The target is ClpS, the ATP-dependent Clp protease adapter protein from Rhizobium: MGSKDGALKPKTATKPRLKRPRLYKVILVNDDYTPREFVILVLRAVFRMSEETGYRVMMTAHKLGTCVVVVCARDIAETKASEATDLAKDAGFPLMFTTEPEE

The starting antibody Fv, numbered sequentially along each chain, is: VH: DVQLVESGGGLVQPGGSRKLSCSASGFTIRTKFIHWVRQAPEKGLEWVAYIIPYGGETYYADTVKGRFTISRDDPKNTLFLQMTSLRSEDTAMYYCVRLDSRVGGGAFAFWGQGTTLTVSS VL: DIVMTQATSSVPVTPGESVSISCRSSKSLVHSNGQTFLYWFLQRPGQSPQLLIYRASNRASGVPDRFSGSGSGTAFTLTISRLEAEDVGVYYCMQWNFTGATFGAGTKLELK

In silico complex, binder last:
Amino acid sequence: MGSKDGALKPKTATKPRLKRPRLYKVILVNDDYTPREFVILVLRAVFRMSEETGYRVMMTAHKLGTCVVVVCARDIAETKASEATDLAKDAGFPLMFTTEPEE
Amino acid sequence: DVQLVESGGGLVQPGGSRKLSCSASGFTIRTKFIHWVRQAPEKGLEWVAYIIPYGGETYYADTVKGRFTISRDDPKNTLFLQMTSLRSEDTAMYYCVRLDSRVGGGAFAFWGQGTTLTVSS
Amino acid sequence: DIVMTQATSSVPVTPGESVSISCRSSKSLVHSNGQTFLYWFLQRPGQSPQLLIYRASNRASGVPDRFSGSGSGTAFTLTISRLEAEDVGVYYCMQWNFTGATFGAGTKLELK
């Protein structure tokens, strides 16, 4: 009985340590050829953004060259980046979304 | 090959309802811009509605807004147009239309054969 | 909605002549990237419409070079040089603004 506070601290869980799943960024890459209106449409279609949020993301990419759109599991990030890029290709635009690890 | 086949037309009374279908083959309908376009007898083309890829937001011409609903069944690879409160001026050949990525700029290059709706007493 | 106007409904034509078809829009069709989203279609009798011109001036694949599009902003022209008998039908202009599309009423070319 060494504790003056009298409280028992529960033992923390002892389950095996698991590697934390690596998260991936989906990144909108600015280009000067794709209409701004279409960039916002893609953000709404694939990433379910509001028009206002889509505008802010598009403008960030315009100003800074890129914008992180979402951070998620690798397979989801790659799928969404590919879907968004393919949607732009179908409309005849060079708009591109890429992925990279968060850390 | 890309193919679009419309069905479900026919004769309907004014004020009635009808659901048109567009079956797609050669591509995944969820991933493309798909539209309904209609043409009244001896008249021009009129854009009716479209559904955006993936998220499925819908857009309508003013002439049909509130009466028509576009939708998509992705497992069946099928587009629908649910029509209610039908009027004689809705009598038309109804086409489904896909953008063609190969021509650039999202042009309306893939057209079905159409299905005819007749709204008559 | 953007209104597309084709003022001429019918033009009698003779094979070999040059023909121009006009289209006007109620608003500029120039998008933020400087491109003009104006399209021309031909509907031959008994057929579905066929894309001829995309983005005001580009011929679609397989379209003969006798078809040309011009114009920008709100005024557009489709020109057919050395018209052939198979070019008869109804010509439509269309705009697409990513949230909807609008067709003109059409201009019919018919043999004299």

All structures and binding outcomes here come from a model, and none has been measured.

What does a longer acid do in CDR-H3? Heavy-chain D100E replaces an aspartate that only grazes target Asp90. The substitution is predicted to be damaging, so the starting design remains the template, the best design so far. Glutamate makes the same faint contact, which leaves the loss unexplained.

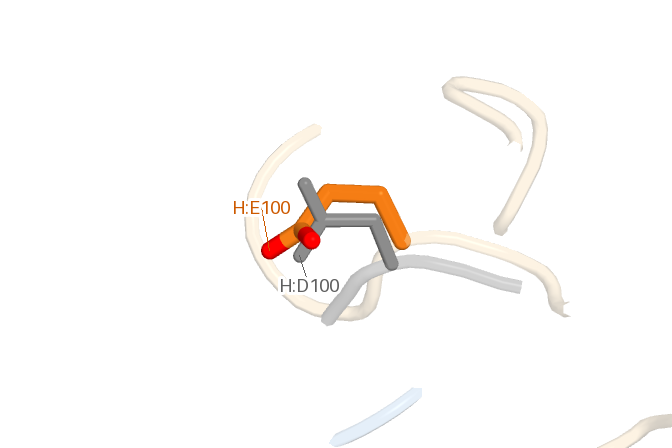
Heavy-chain D100E, with no target residue near enough to draw; close-ups show old side chains in gray, new ones in orange and target residues in blue. Dashes in these pictures mark polar contacts in a single prediction; some don't hold up in repeat predictions, and the text doesn't count them.

How does the light chain respond to S32T and F98W? Ser32 rests against target Arg36 and hydrogen-bonds to its backbone and to Glu37, while Phe98 touches target Pro35, Glu37, Phe38 and Phe93. This mutant is expected to be a weaker binder. Thr32 loses the Glu37 bond, and Trp98 trades Pro35 and Glu37 for Leu41. Either larger side chain could be a poorer fit.

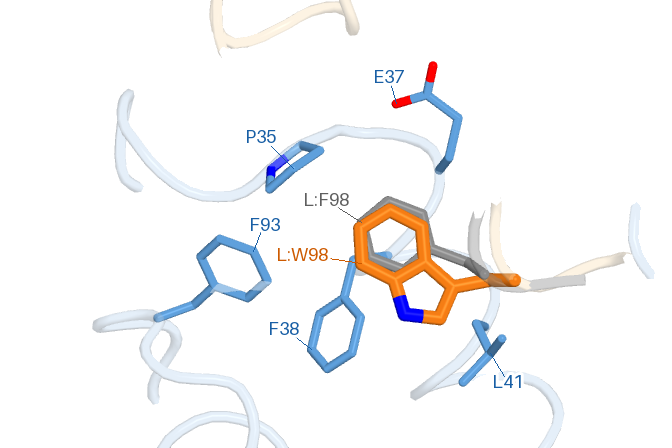
Light-chain F98W with target Pro35, Glu37, Phe38, Leu41 and Phe93.

What about heavy-chain G55R with light-chain Q35N? Gly55 shares a backbone hydrogen bond with target Ala45, and Gln35 brushes target Phe93. The pair is predicted to diminish binding sharply. Arg55 reaches target Val46 and Arg48, but brings its positive charge close to Arg48 and Lys80. Repulsion is a likely cause, although Asn35 also loses touch with the target.

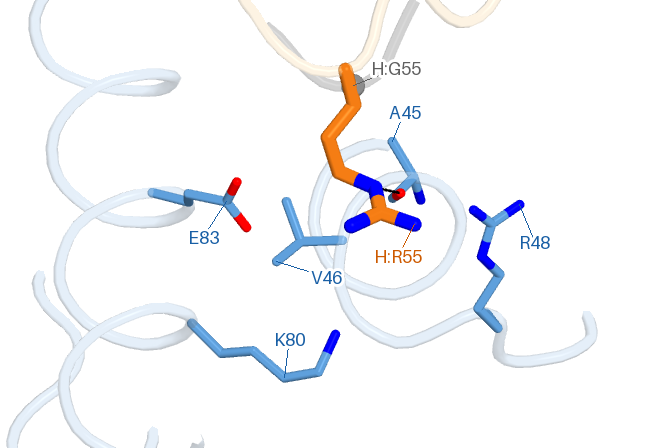
Heavy-chain G55R near target Ala45, Val46, Arg48 and Lys80, with the old binder overlaid on the new pose.

Do heavy-chain F33Y and light-chain Q35W change the picture? Phe33 sits against target Phe38, Leu41 and Leu87, while Gln35 barely reaches Phe93. Together they are predicted to be tolerated, with no clear gain, and the template stays. Tyr33 hydrogen-bonds to the target's Leu87 backbone and exchanges Phe38 and Leu41 for Asp90 and Ala91. Trp35 settles against target Phe93, but heavy-chain Gly55 loses its backbone bond, so gains and losses may cancel.

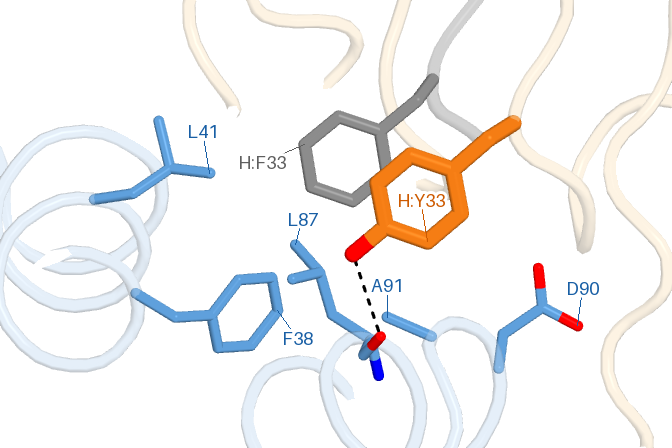
Heavy-chain F33Y with target Phe38, Leu41, Leu87, Asp90 and Ala91.

What comes of heavy-chain Y54V and light-chain S32E? Tyr54 lies against target Val46 and Glu83, and Ser32 bonds to target Arg36 and Glu37. The model expects a weaker binder. Val54 keeps the same neighbours with a smaller side chain. Glu32 gains a salt bridge to Arg36 but gives up serine's hydrogen bonds, possibly a poor trade beside acidic Glu37.

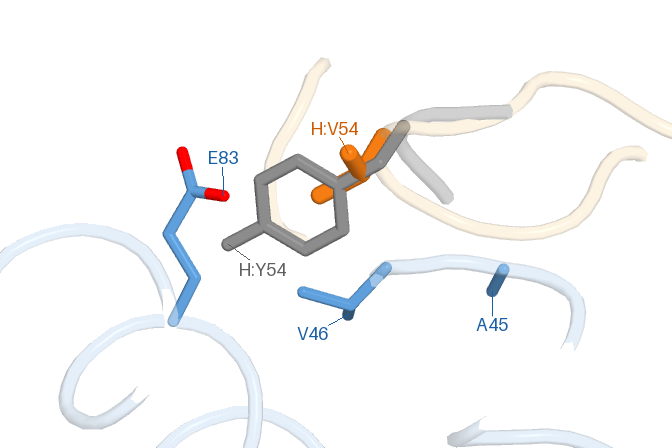
Heavy-chain Y54V with target Ala45, Val46 and Glu83.

Does it matter where a side chain branches? Heavy-chain I52L swaps an isoleucine touching target Ala45 for its isomer. The substitution is predicted to be advantageous and enters the template. Leu52 keeps Ala45 and adds target Leu41 and Arg44. Branching farther from the backbone probably lets it cover more of this helix.

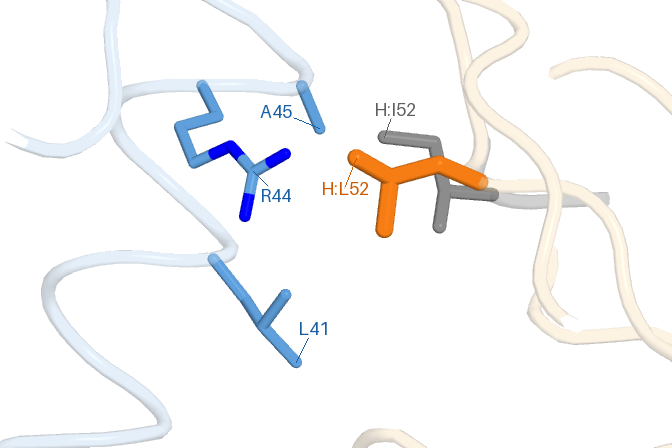
Heavy-chain I52L with target Leu41, Arg44 and Ala45.

How do heavy-chain T31S and G55Y fare? Thr31 skims target Leu87, and Gly55 offers only its backbone bond to target Ala45. The pair is predicted to boost binding, and both are carried forward. Ser31 remains marginal, while Tyr55 keeps the bond and leans on target Arg48. An uncharged ring may add surface without repelling that arginine, though the two substitutions cannot be credited separately.

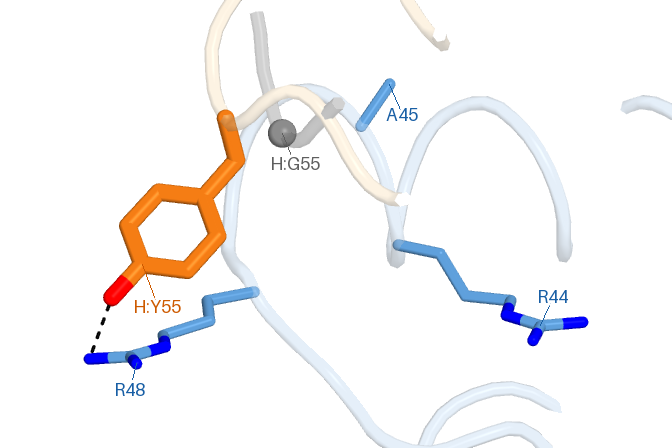
Heavy-chain G55Y with target Arg44, Ala45 and Arg48.

What happens when heavy-chain Y50E turns a ring into an acid? Tyr50 has only a glancing contact with target Leu41. Predicted binding is essentially unchanged, and the template keeps tyrosine. Glu50 finds no lasting partner, suggesting that this position contributes little directly.

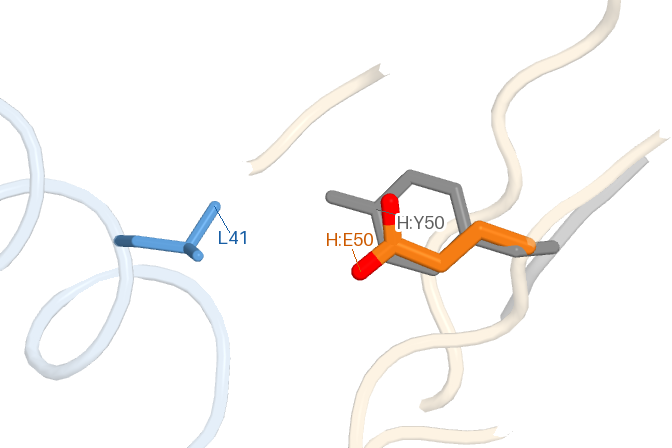
Heavy-chain Y50E beside target Leu41.

And light-chain Q35T on its own? Gln35 lies at the fringe of the interface, just reaching target Phe93. Threonine is predicted to be tolerated, but offers no advantage and is not adopted. It brushes target Pro35 and Phe93, again too lightly, it seems, to matter. Heavy-chain Ser101 gains hydrogen bonds to target Asp90 and Ala91 without shifting the outcome.

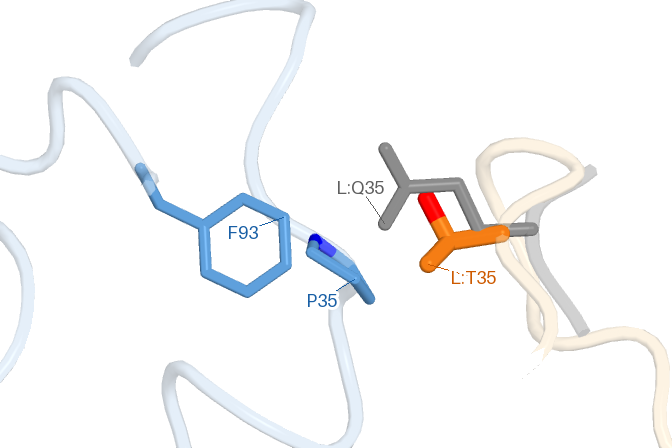
Light-chain Q35T with target Pro35 and Phe93.

How does asparagine behave in heavy-chain Y54N and light-chain S32N? Tyr54 contacts target Val46 and Glu83, while Ser32 holds target Arg36 and Glu37. These substitutions are predicted to diminish binding. Asn54 merely grazes target Asp90, and heavy-chain Arg30 loses its salt bridge to target Glu83. Asn32 bonds to the backbone of target Thr34 and Arg36, leaving Glu37 to light-chain His31. The new bonds may not repay the lost packing and salt bridge.

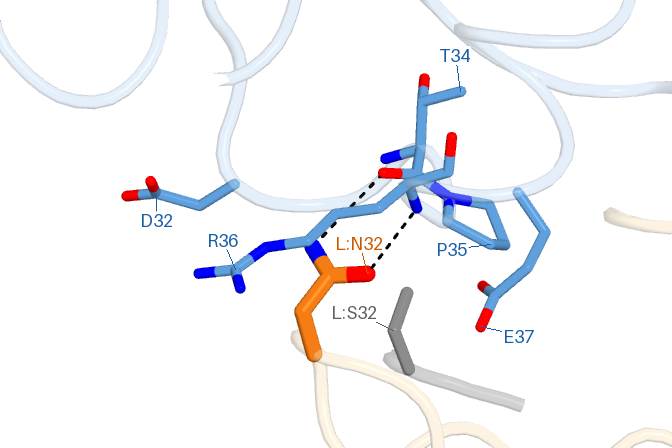
Light-chain S32N with target Thr34, Pro35, Arg36 and Glu37.

What follows from heavy-chain V103Y and light-chain F98M? Val103 has no stable target contact, and Phe98 now lies against target Glu37, Phe38 and Leu41. This mutant is expected to be a stronger binder and becomes the template. Tyr103 also stays clear of the target, while Met98 nestles against Pro35 and Phe38. Heavy-chain Phe33 leaves target Leu41 and gains Asp90 and Ala91, including a backbone hydrogen bond to Asp90. Flexible methionine may allow this reseating, but an indirect effect of Tyr103 is also possible.

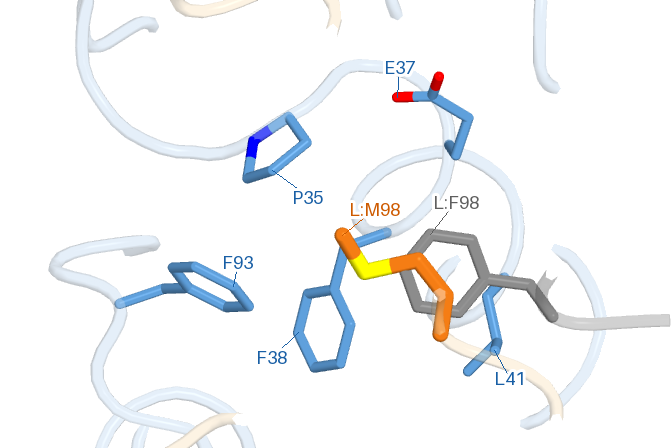
Light-chain F98M with target Pro35, Glu37, Phe38, Leu41 and Phe93.

What do heavy-chain S31T and Y55E do to this arrangement? Ser31 skims target Asp86 and Asp90. Tyr55 now rests on target Val46, Glu83 and Leu87, hydrogen-bonding to Glu83. The combination is predicted to be damaging. Thr31 stays peripheral, and Glu55 forms salt bridges with target Arg48 and Lys80. However, heavy-chain Arg30 loses target Glu83 and heavy-chain Phe33 loses target Asp90, so matching the local charge may come at the expense of a better overall fit.

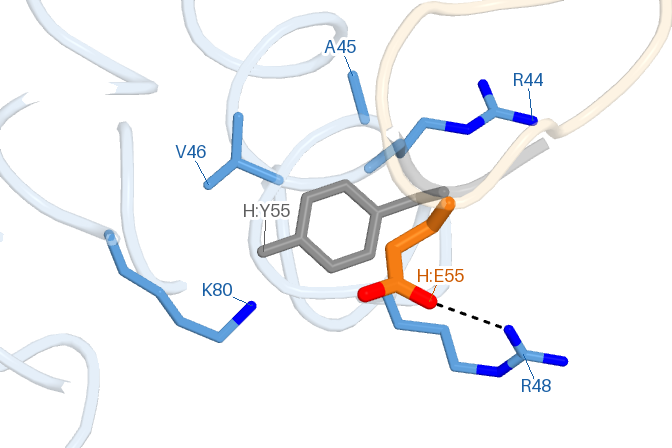
Heavy-chain Y55E near target Ala45, Val46, Arg48 and Lys80, with the old binder overlaid on the new pose.

How about heavy-chain S101A with light-chain A56V? Ser101 touches and hydrogen-bonds to target Asp90, whereas Ala56 has no steady partner. A weaker binder is expected. Ala101 still touches Asp90 but has no hydroxyl to offer it, and heavy-chain Phe33 slips off target Asp90 and Ala91. Since Val56 makes no stable contact either, the missing hydroxyl is the likelier cause.

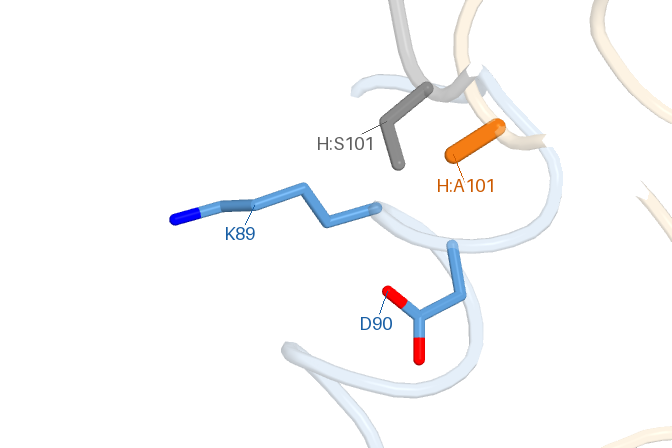
Heavy-chain S101A with target Lys89 and Asp90.

What if heavy-chain S101A is paired with light-chain M98F instead? Ser101 bonds to target Asp90, and Met98 sits on target Pro35 and Phe38. This too is predicted to diminish binding. Phe98 keeps both neighbours and adds target Leu41, but the same Asp90 interactions disappear. The shared S101A could explain both outcomes, so this mutant does not establish that methionine beats phenylalanine.

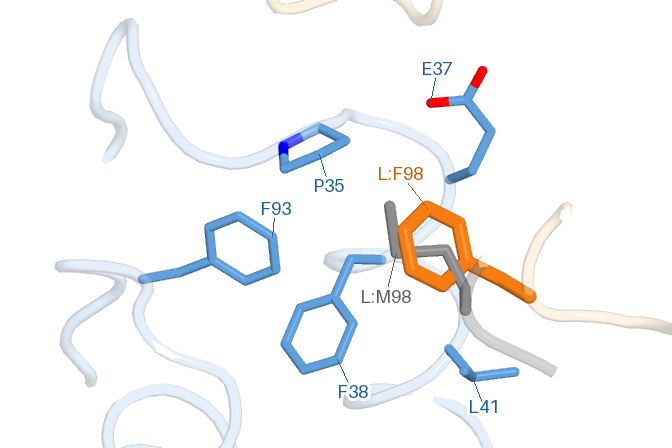
Light-chain M98F with target Pro35, Phe38 and Leu41.

Where do heavy-chain Y55W and light-chain T99V lead? Tyr55 spans target Val46, Glu83 and Leu87, while Thr99 just reaches target Leu41. The model predicts that the pair is damaging. Trp55 lies against target Ala45, Val46 and Arg48 and bonds to the backbone there, abandoning Glu83 and Leu87. Val99 loses contact, and heavy-chain Phe33 again leaves target Asp90. Tyrosine's size and hydroxyl may suit the site better than a larger ring does.

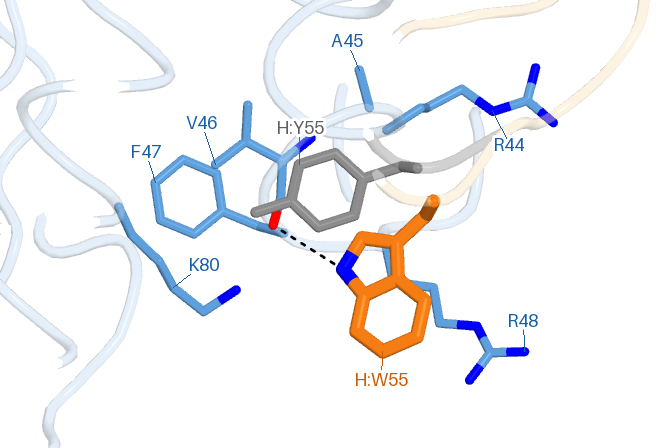
Heavy-chain Y55W near target Ala45, Val46 and Arg48, with the old binder overlaid on the new pose.

How does CDR-L1 take light-chain S32E and F37M? Ser32 bonds to target Arg36 and Glu37, and Phe37 covers target Pro35 and Phe93. The mutant is expected to be a weaker binder. Glu32 again exchanges hydrogen bonds for an Arg36 salt bridge, and Met37 retains only Phe93. Either could be costly, though every replacement for Ser32 has lost that position's bond to Glu37.

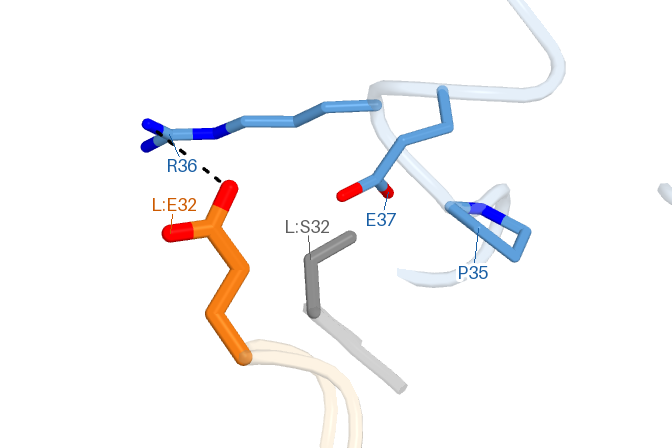
Light-chain S32E with target Pro35, Arg36 and Glu37.

What is the effect of heavy-chain G104V and light-chain H31K? Gly104 passes lightly over target Asp90, Ala91 and Gly92, and His31 grazes target Glu37. The substitutions are predicted to be severely damaging. Val104 meets target Phe93 and Lys31 meets Glu37, yet heavy-chain Tyr54 and Ser101 lose their hydrogen bonds to target Asp86 and Asp90. CDR-H3 may need glycine's compactness or flexibility here, although the lysine could share the blame.

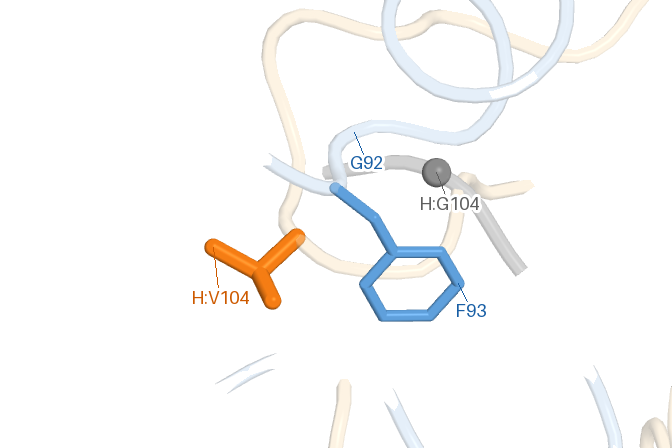
Heavy-chain G104V near target Gly92 and Phe93, with the old binder overlaid on the new pose.

The best design carries heavy-chain T31S, I52L, G55Y and V103Y, plus light-chain F98M. It is expected to be a much stronger binder than the starting Fv, and its interface is modelled with confidence.

Its sequence is: VH: DVQLVESGGGLVQPGGSRKLSCSASGFTIRSKFIHWVRQAPEKGLEWVAYILPYYGETYYADTVKGRFTISRDDPKNTLFLQMTSLRSEDTAMYYCVRLDSRYGGGAFAFWGQGTTLTVSS VL: DIVMTQATSSVPVTPGESVSISCRSSKSLVHSNGQTFLYWFLQRPGQSPQLLIYRASNRASGVPDRFSGSGSGTAFTLTISRLEAEDVGVYYCMQWNMTGATFGAGTKLELK

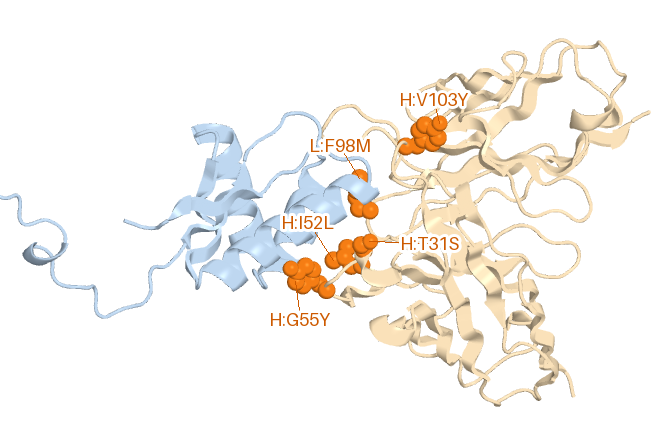
The final complex, with the target in pale blue, the binder in pale orange and side chains that differ from the start as orange spheres.

For ClpS, the predictions favor hydrophobic packing edged with hydrogen bonds and salt bridges. Heavy-chain Phe33 and Leu52 cover target Phe38, Leu41 and Leu87, with leucine preferred to isoleucine at position 52. Light-chain Phe37, Trp96 and Met98 supply aromatic or flexible nonpolar side chains around target Pro35, Phe38 and Phe93.

The target's acids are met by bases and hydroxyls. On the heavy chain, Arg30 and Tyr55 engage target Glu83, Tyr54 engages Asp86, and Lys32 and Ser101 engage Asp90. A small serine at light-chain position 32 serves both the target's Arg36 backbone and Glu37. Heavy-chain position 50 and light-chain position 35 appear more forgiving.

The predictions argue against lengthening heavy-chain Asp100. With less certainty, because these substitutions came in pairs, they also discourage a charge or tryptophan at heavy-chain position 55, shrinking heavy-chain Tyr54, enlarging heavy-chain Gly104, and replacing heavy-chain Ser101 or light-chain Ser32. On this surface, they favor keeping well-placed hydroxyls over trading them for new salt bridges.